The target was an RNA polymerase sigma-70 region 2 domain-containing protein from Bacteroidota: MSYNSRYHHTAVQLQEEHLIIEAAKADPNNFAPLYDKYYKQIFGYLYQRMEDKDTAFDLTSQVFLKALTNLSKYEFKGVPFASWLYRIAHSELMQLFREQKINVVSMRILAT

The starting binder was an antibody Fv: VH: EVQLVESGGGLVQPGGSLRLSCAASGFTLSSNFMSWVRQAPGKGLEWVSVIYLEDGTEYADSVKGRFTISRHNSKNTLYLQMNSLRAEDTAVYYCARDTKKGLVWGQGTTVTVSS VL: DIVMTQSPSFLSASVGDRVTITCRASQGIDDFLAWYQQKPGKAPKLLIYAADRLESGVPSRFSGSGSGTEFTLTISSLQPEDFATYYCQQEYELFPITFGQGTKLEIK

Predicted structure:
């Protein structure tokens, strides 16, 4: 096996993950393996983009909460579950960025 | 300063193989999503492949099974192995860093697939 | 996949003109849209992100607007260095990354 094979998602690995996702749809207690597998990646993605650890922890928690509460809407299409999680993380980050833009405008108005 | 420098392009026959390199400086490549994006002569931009933080990968349908994205972390270098090349793979290939503001692009390297 | 459609595909204009380029998404993408400028033989350069946020170093004559499915890039007073091809890119889906087909802006 090449060194890179342990980092690629094979068709077998995607099918195994699909079974875990379906179990989690049926029972939220089965979500923990997905959380454990992806937490570090999602946190790393968010922390790199904001450089504030506490905010990155909060957004990471929100990503997994939204993933769990919307898991029934996830449709397996032969791509890693990470792609869906990164979409949620991306949305949360852009929402935070939009909120920060509004807050800056409000502070300028108050200071005048 | 952030820089991305692609190399390894050239002229190759259909069915041939080529490996592109993208040397990164000014940031840690393994801490970023990295993509290849191509542009055929006179055409628009087409995403080719991405590598994630934990070396997970995704590919455009047009290259799946023929192209492999990878990286060497100690060299801070991204690779694209292109096999079974076709005339429609002729393009400038850009290395791109995905940032919160959008893509940061290298200068590109040209691949020509011709008999 | 989110299909991005630009109009016009080609635009001829004079220095000093006000120019508007539009981009339409095949589904709602909120404000997750970037605009790029590309000159011949060069890589694309980021102009605008998050639909209306101007990138550092980009002249203030460039502006973006829109949300949902309809977006515009405006150049308020065209300069000689603005003749280029412009691309929109949706940022709503990370993969696949999809671009508009481009708008080539040429001097009249």

The site was mostly helical. The heavy chain met target Gln41, Tyr45, Arg49, Ser83 and Tyr86, while the light chain reached Tyr86, Arg87, His90, Met94, Arg98 and Lys101. Residues are numbered sequentially along each chain, without an antibody numbering scheme.

All structures and outcomes here were computed by a model, and none was measured in an experiment. Each design was made from, and compared with, the best one so far, called the template.

## Design 1: CDR-H2 and CDR-L3

Heavy-chain Tyr52Phe, Gly56Ser and Tyr59Gln, together with light-chain Leu94Ala, gave a poorer predicted binder. The model could not place it reliably. In the template, heavy-chain Tyr52 hydrogen-bonded to target Ser83, and light-chain Leu94 rested against target Tyr86 and His90; the other two positions only grazed the target. Removing a hydroxyl and shortening a hydrophobic side chain are both plausible costs, but their effects could not be separated.

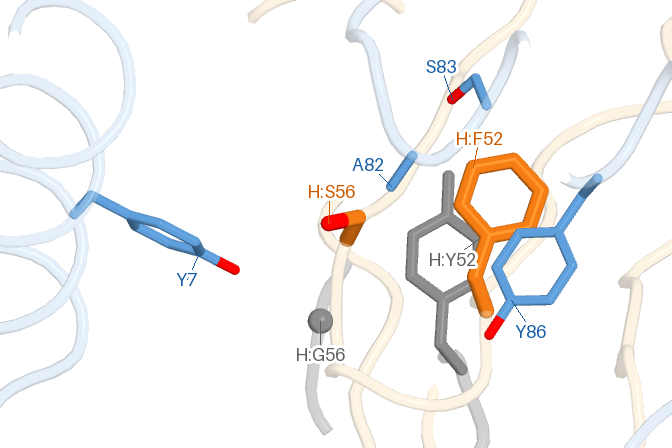
Heavy-chain Tyr52Phe and Gly56Ser near target Tyr7, Ser83 and Tyr86, with old side chains in gray, new ones in orange and target residues in blue. Each close-up shows one of several predicted models, with close polar atoms joined by dashes; only those that persist from model to model count as bonds in the text.

## Design 2: light-chain 92

Light-chain Tyr92Glu, in CDR-L3, made the antibody far more likely to bind, by the model. The tyrosine had only brushed target His90. In a shifted pose, the glutamate formed a backbone hydrogen bond to His90 and a salt bridge with target Arg98. An acid probably suited this basic stretch of helix better than an underused aromatic ring. This became the template.

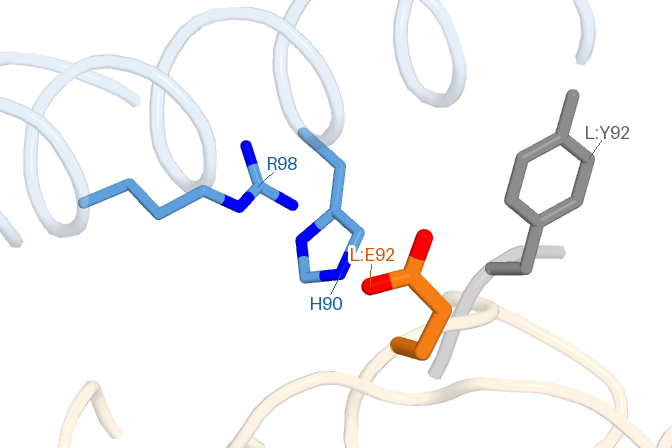
Light-chain Tyr92Glu with target His90 and Arg98.

## Design 3: heavy-chain 52

With heavy-chain Tyr52Ile, predicted binding fell sharply. Isoleucine still touched target Tyr86, but lost the tyrosine's hydrogen bond and packing with Ser83. The pose moved, separating heavy-chain Leu53 from target Tyr45 and breaking the salt bridge between heavy-chain Glu58 and target Arg87. The tyrosine seems to have helped seat the whole CDR-H2 loop.

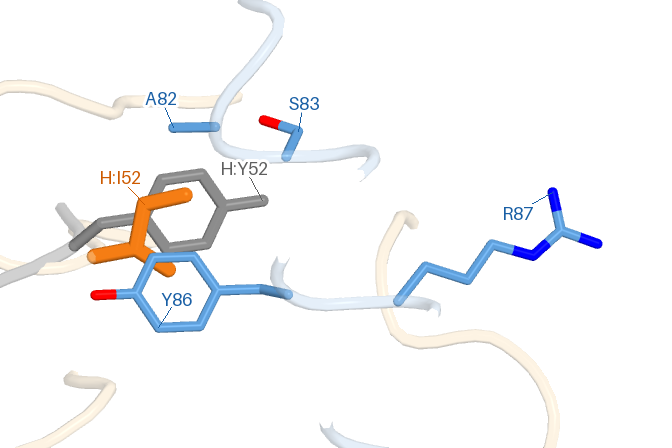
Heavy-chain Tyr52Ile with target Ser83, Tyr86 and Arg87.

## Design 4: heavy-chain 100

Heavy-chain Lys100Trp, in CDR-H3, produced a much poorer predicted binder. The lysine had lain against target Arg49 and paired with Glu51. Tryptophan offers a rigid, neutral ring in place of that flexible, charged arm, which may explain why the model found no dependable pose.

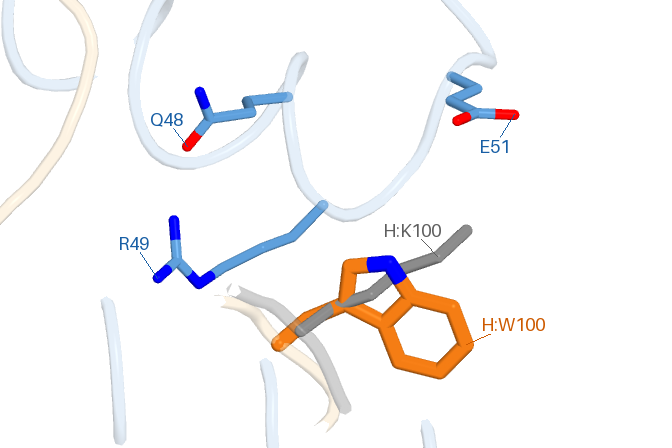
Heavy-chain Lys100Trp, laid onto the template's pose, near target Gln48, Arg49 and Glu51.

## Design 5: CDR-H1 and CDR-L3

Pairing heavy-chain Ser31Asp with light-chain Phe95Leu gave a better predicted binder. Heavy-chain position 31 kept its backbone hydrogen bond to target Gln48, while light-chain position 95 lost its own to Arg87. Elsewhere, heavy-chain Asp55 gained contact with target Tyr38, and light-chain Arg53 no longer sat close to the like-charged target Lys101. Relief of that repulsion may have helped, though neither mutation can be credited alone. Both were carried forward in the new template.

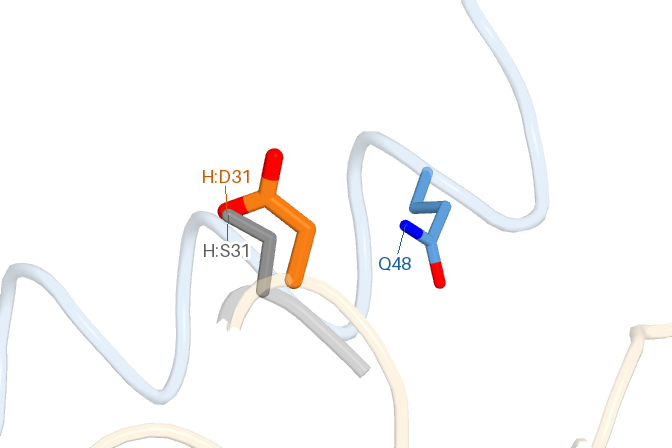
Heavy-chain Ser31Asp beside target Gln48.

## Design 6: heavy-chain 100

After heavy-chain Lys100Asp, the model rated binding far less likely. The pose changed, and position 100 left target Arg49 for Phe97. Light-chain Asp52 gained a salt bridge with target Lys101, but heavy-chain Leu53, Asp55 and Glu58 lost packing against target Gln41, Tyr38 and Ser83, respectively. An acid might look a natural partner for Arg49, yet this and the tryptophan result suggest that the position needed lysine's flexible reach, its charge, or both.

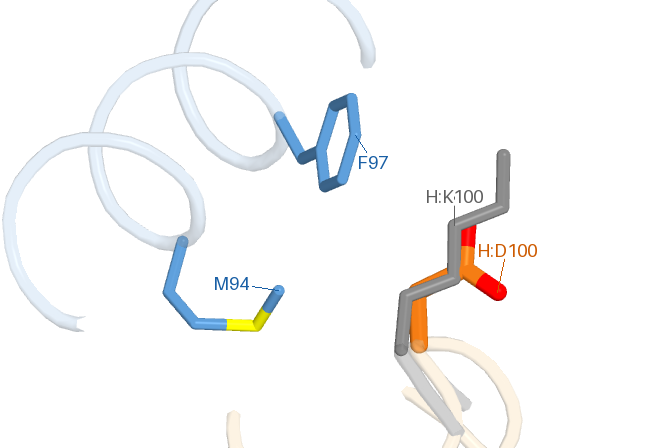
Heavy-chain Lys100Asp near target Met94 and Phe97, with the old binder laid onto the new pose.

## Design 7: light-chain 31

Light-chain Asp31Ser, in CDR-L1, left predicted binding about the same. The aspartate had formed a salt bridge with target Lys101, whereas serine made no lasting contact. That pair apparently contributed little, perhaps because water competes well for charges at the edge of an interface. The template kept its aspartate.

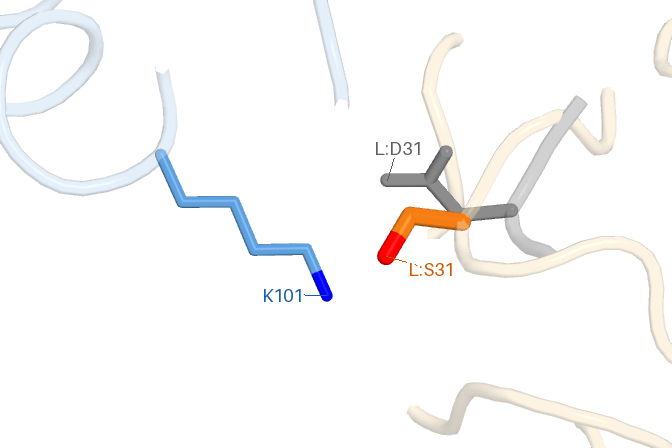
Light-chain Asp31Ser beside target Lys101.

## Design 8: three loops

Heavy-chain Glu54Tyr, Glu58Tyr and Lys100Gln, plus light-chain Glu92Gln, made a far poorer predicted binder. No trustworthy pose emerged. The mutations removed four charges at once, including those that paired heavy-chain Glu58 with target Arg87 and light-chain Glu92 with target Arg98. Losing those bridges could account for the drop, but so could the other changes.

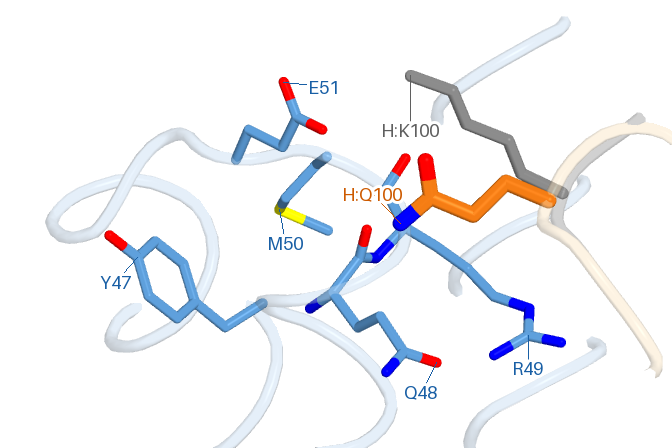
Heavy-chain Lys100Gln, laid onto the template's pose, near target Gln48, Arg49 and Glu51.

## Design 9: light-chain 97

Light-chain Ile97Leu was about as likely to bind as the template, by the model, and was not kept. Neither isomer made steady contact with the target. Heavy-chain Asp55 lost its hydrogen bonds to target Gln41 at no evident cost, suggesting that they were dispensable.

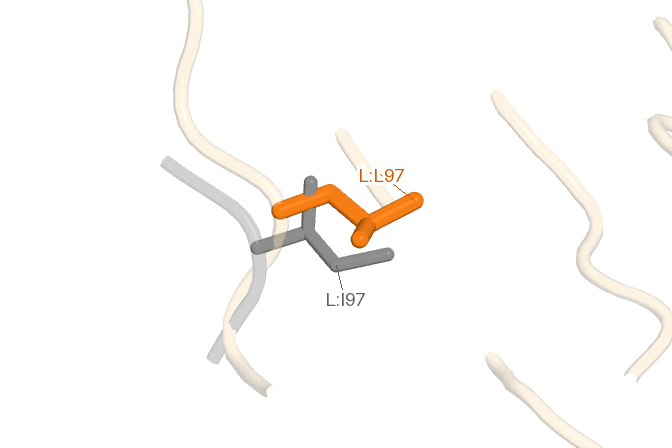
Light-chain Ile97Leu, with no target residue close enough to be drawn.

## Design 10: CDR-H2 and CDR-L3

Combining heavy-chain Glu54Lys and light-chain Glu91Asp made little difference to predicted binding. The lysine leaned on target Gln41 as the glutamate had, and light-chain position 91 retained its backbone hydrogen bond to target His90. Neither contact required a particular charge, which probably explains the tolerance. The template stayed as it was.

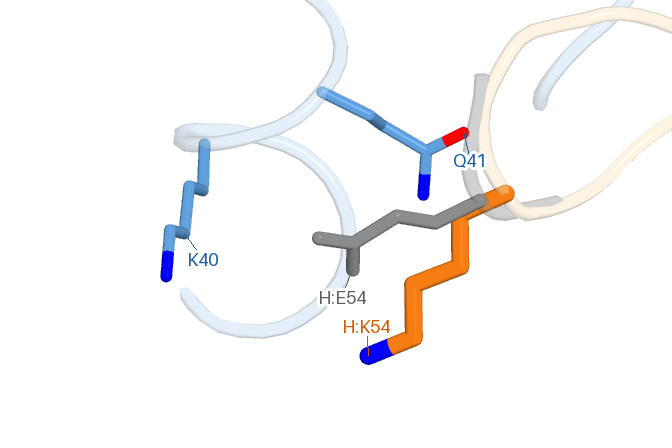
Heavy-chain Glu54Lys with target Lys40 and Gln41.

## Design 11: heavy-chain 31 and 58

Heavy-chain Asp31Arg and Glu58Lys together left the antibody much less likely to bind, by the model. Its placement became uncertain. Asp31 had made a backbone hydrogen bond to target Gln48, while Glu58 had engaged both Ser83 and Arg87. A lysine facing Arg87 would turn attraction into repulsion, although the mutation at position 31 may also have contributed.

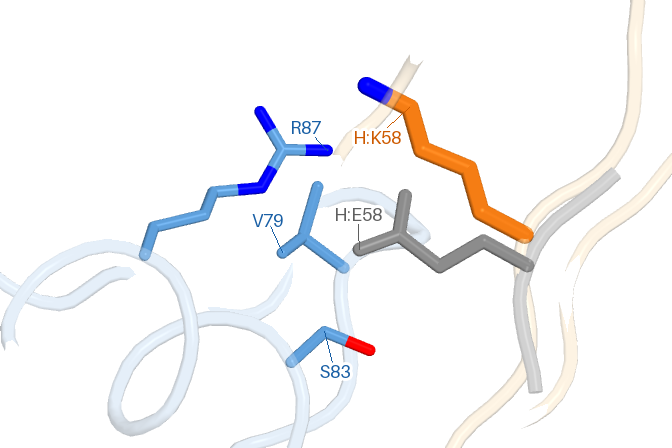
Heavy-chain Glu58Lys, laid onto the template's pose, near target Val79, Ser83 and Arg87.

## Design 12: CDR-H1, CDR-L2 and CDR-L3

Heavy-chain Leu29Ile and Phe33Leu, with light-chain Asp52Ser and Glu91Arg, yielded a better predicted binder. Heavy-chain position 33 stayed against target Tyr45 but let go of Tyr86. Light-chain position 91 kept its backbone hydrogen bond to target His90 despite the reversed charge, and the other two positions had no steady target contact before or after. These contacts do not explain the gain. All four mutations entered the template.

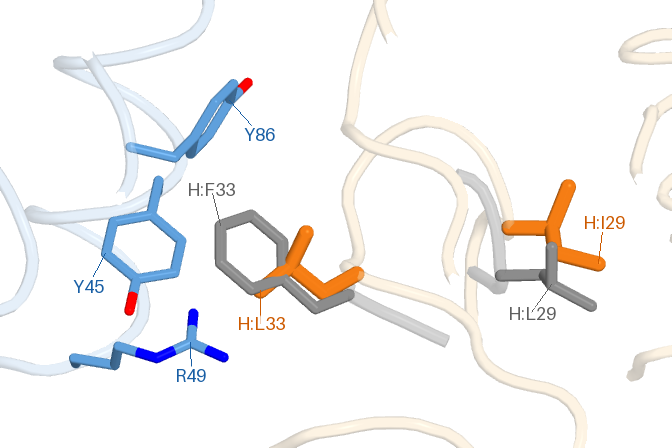
Heavy-chain Phe33Leu and Leu29Ile, with target Tyr45, Arg49 and Tyr86.

## Design 13: heavy-chain 31 and 52

Heavy-chain Asp31Gly with Tyr52Ser was a much poorer predicted binder. The model did not settle on a pose. Serine retains a hydroxyl but lacks the ring that had covered target Ser83 and Tyr86, while glycine may have loosened the backbone that bonded to Gln48. The result fits a need for tyrosine at position 52 without isolating it.

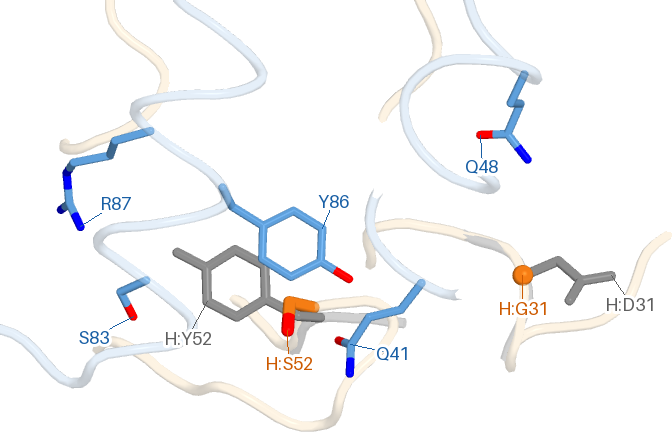
Heavy-chain Tyr52Ser and Asp31Gly, laid onto the template's pose, near target Gln48, Ser83 and Tyr86.

## Design 14: heavy-chain 58

Heavy-chain Glu58Ile lowered the predicted likelihood of binding. Isoleucine nestled against target Pro80 and Ser83, but could make neither the hydrogen bond to Ser83 nor the salt bridge with Arg87. As the pose shifted, heavy-chain Tyr52 reached target Ala82, and heavy-chain Asp55 lost its backbone bond to target Gln41. The added hydrophobic contact apparently did not repay the lost polar ones.

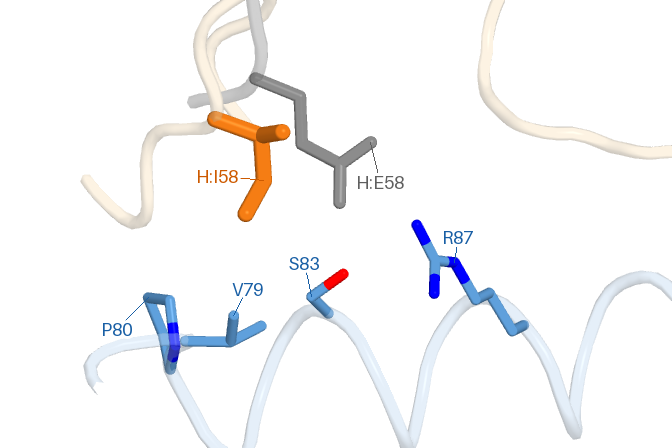
Heavy-chain Glu58Ile with target Pro80, Ser83 and Arg87.

## Design 15: CDR-H3 and CDR-L1

Heavy-chain Asp98Gln and light-chain Asp30Trp made binding far less likely, by the model. The glutamine preserved a backbone hydrogen bond to target Arg49, and the tryptophan still lay against target Arg98, but both salt bridges to those arginines disappeared. Heavy-chain Leu33 did gain contact with target Tyr86. The lost charge pairs are the likeliest cause, though their shares are unknown.

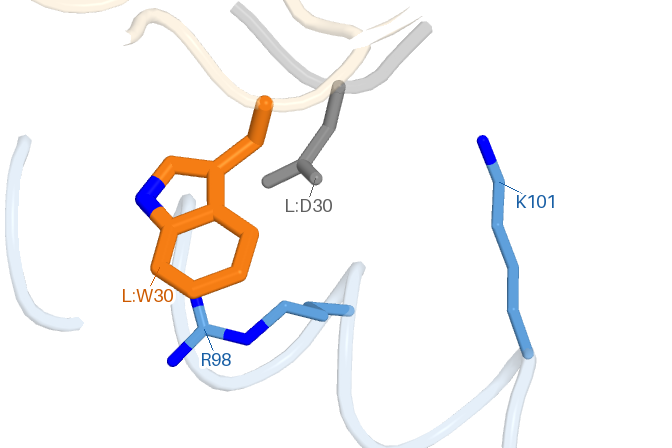
Light-chain Asp30Trp with target Arg98 and Lys101.

## What this target wants

Design 12 was the best overall, a far better predicted binder than the start, with a confidently modelled interface. It carried heavy-chain Leu29Ile, Ser31Asp and Phe33Leu, and light-chain Asp52Ser, Glu91Arg, Tyr92Glu and Phe95Leu.

Its sequence was: VH: EVQLVESGGGLVQPGGSLRLSCAASGFTISDNLMSWVRQAPGKGLEWVSVIYLEDGTEYADSVKGRFTISRHNSKNTLYLQMNSLRAEDTAVYYCARDTKKGLVWGQGTTVTVSS VL: DIVMTQSPSFLSASVGDRVTITCRASQGIDDFLAWYQQKPGKAPKLLIYAASRLESGVPSRFSGSGSGTEFTLTISSLQPEDFATYYCQQREELLPITFGQGTKLEIK

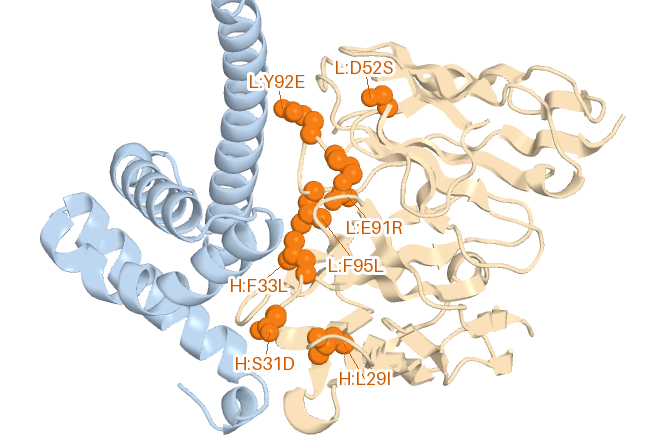
The final complex, with the target in pale blue, the binder in pale orange and side chains that differ from the start as orange spheres.

The predictions favored acids facing the target's arginines. The clearest cases were light-chain Glu92 opposite target Arg98 and heavy-chain Glu58 opposite target Arg87 and Ser83. Heavy-chain Asp98 and light-chain Asp30, facing target Arg49 and Arg98, fitted the pattern but were only changed together.

The model also favored tyrosine at heavy-chain 52, against target Ser83 and Tyr86, and lysine at heavy-chain 100, alongside target Arg49. Hydrophobic side chains at heavy-chain 33 and 53 and light-chain 32 and 94 completed the modelled interface, though none was tested alone. Heavy-chain 54 and light-chain 31, 91 and 97 appeared more forgiving.

By these predictions, a design should avoid removing the acids that pair with arginines, shrinking heavy-chain Tyr52, or swapping heavy-chain Lys100 for a bulky ring or a short acid.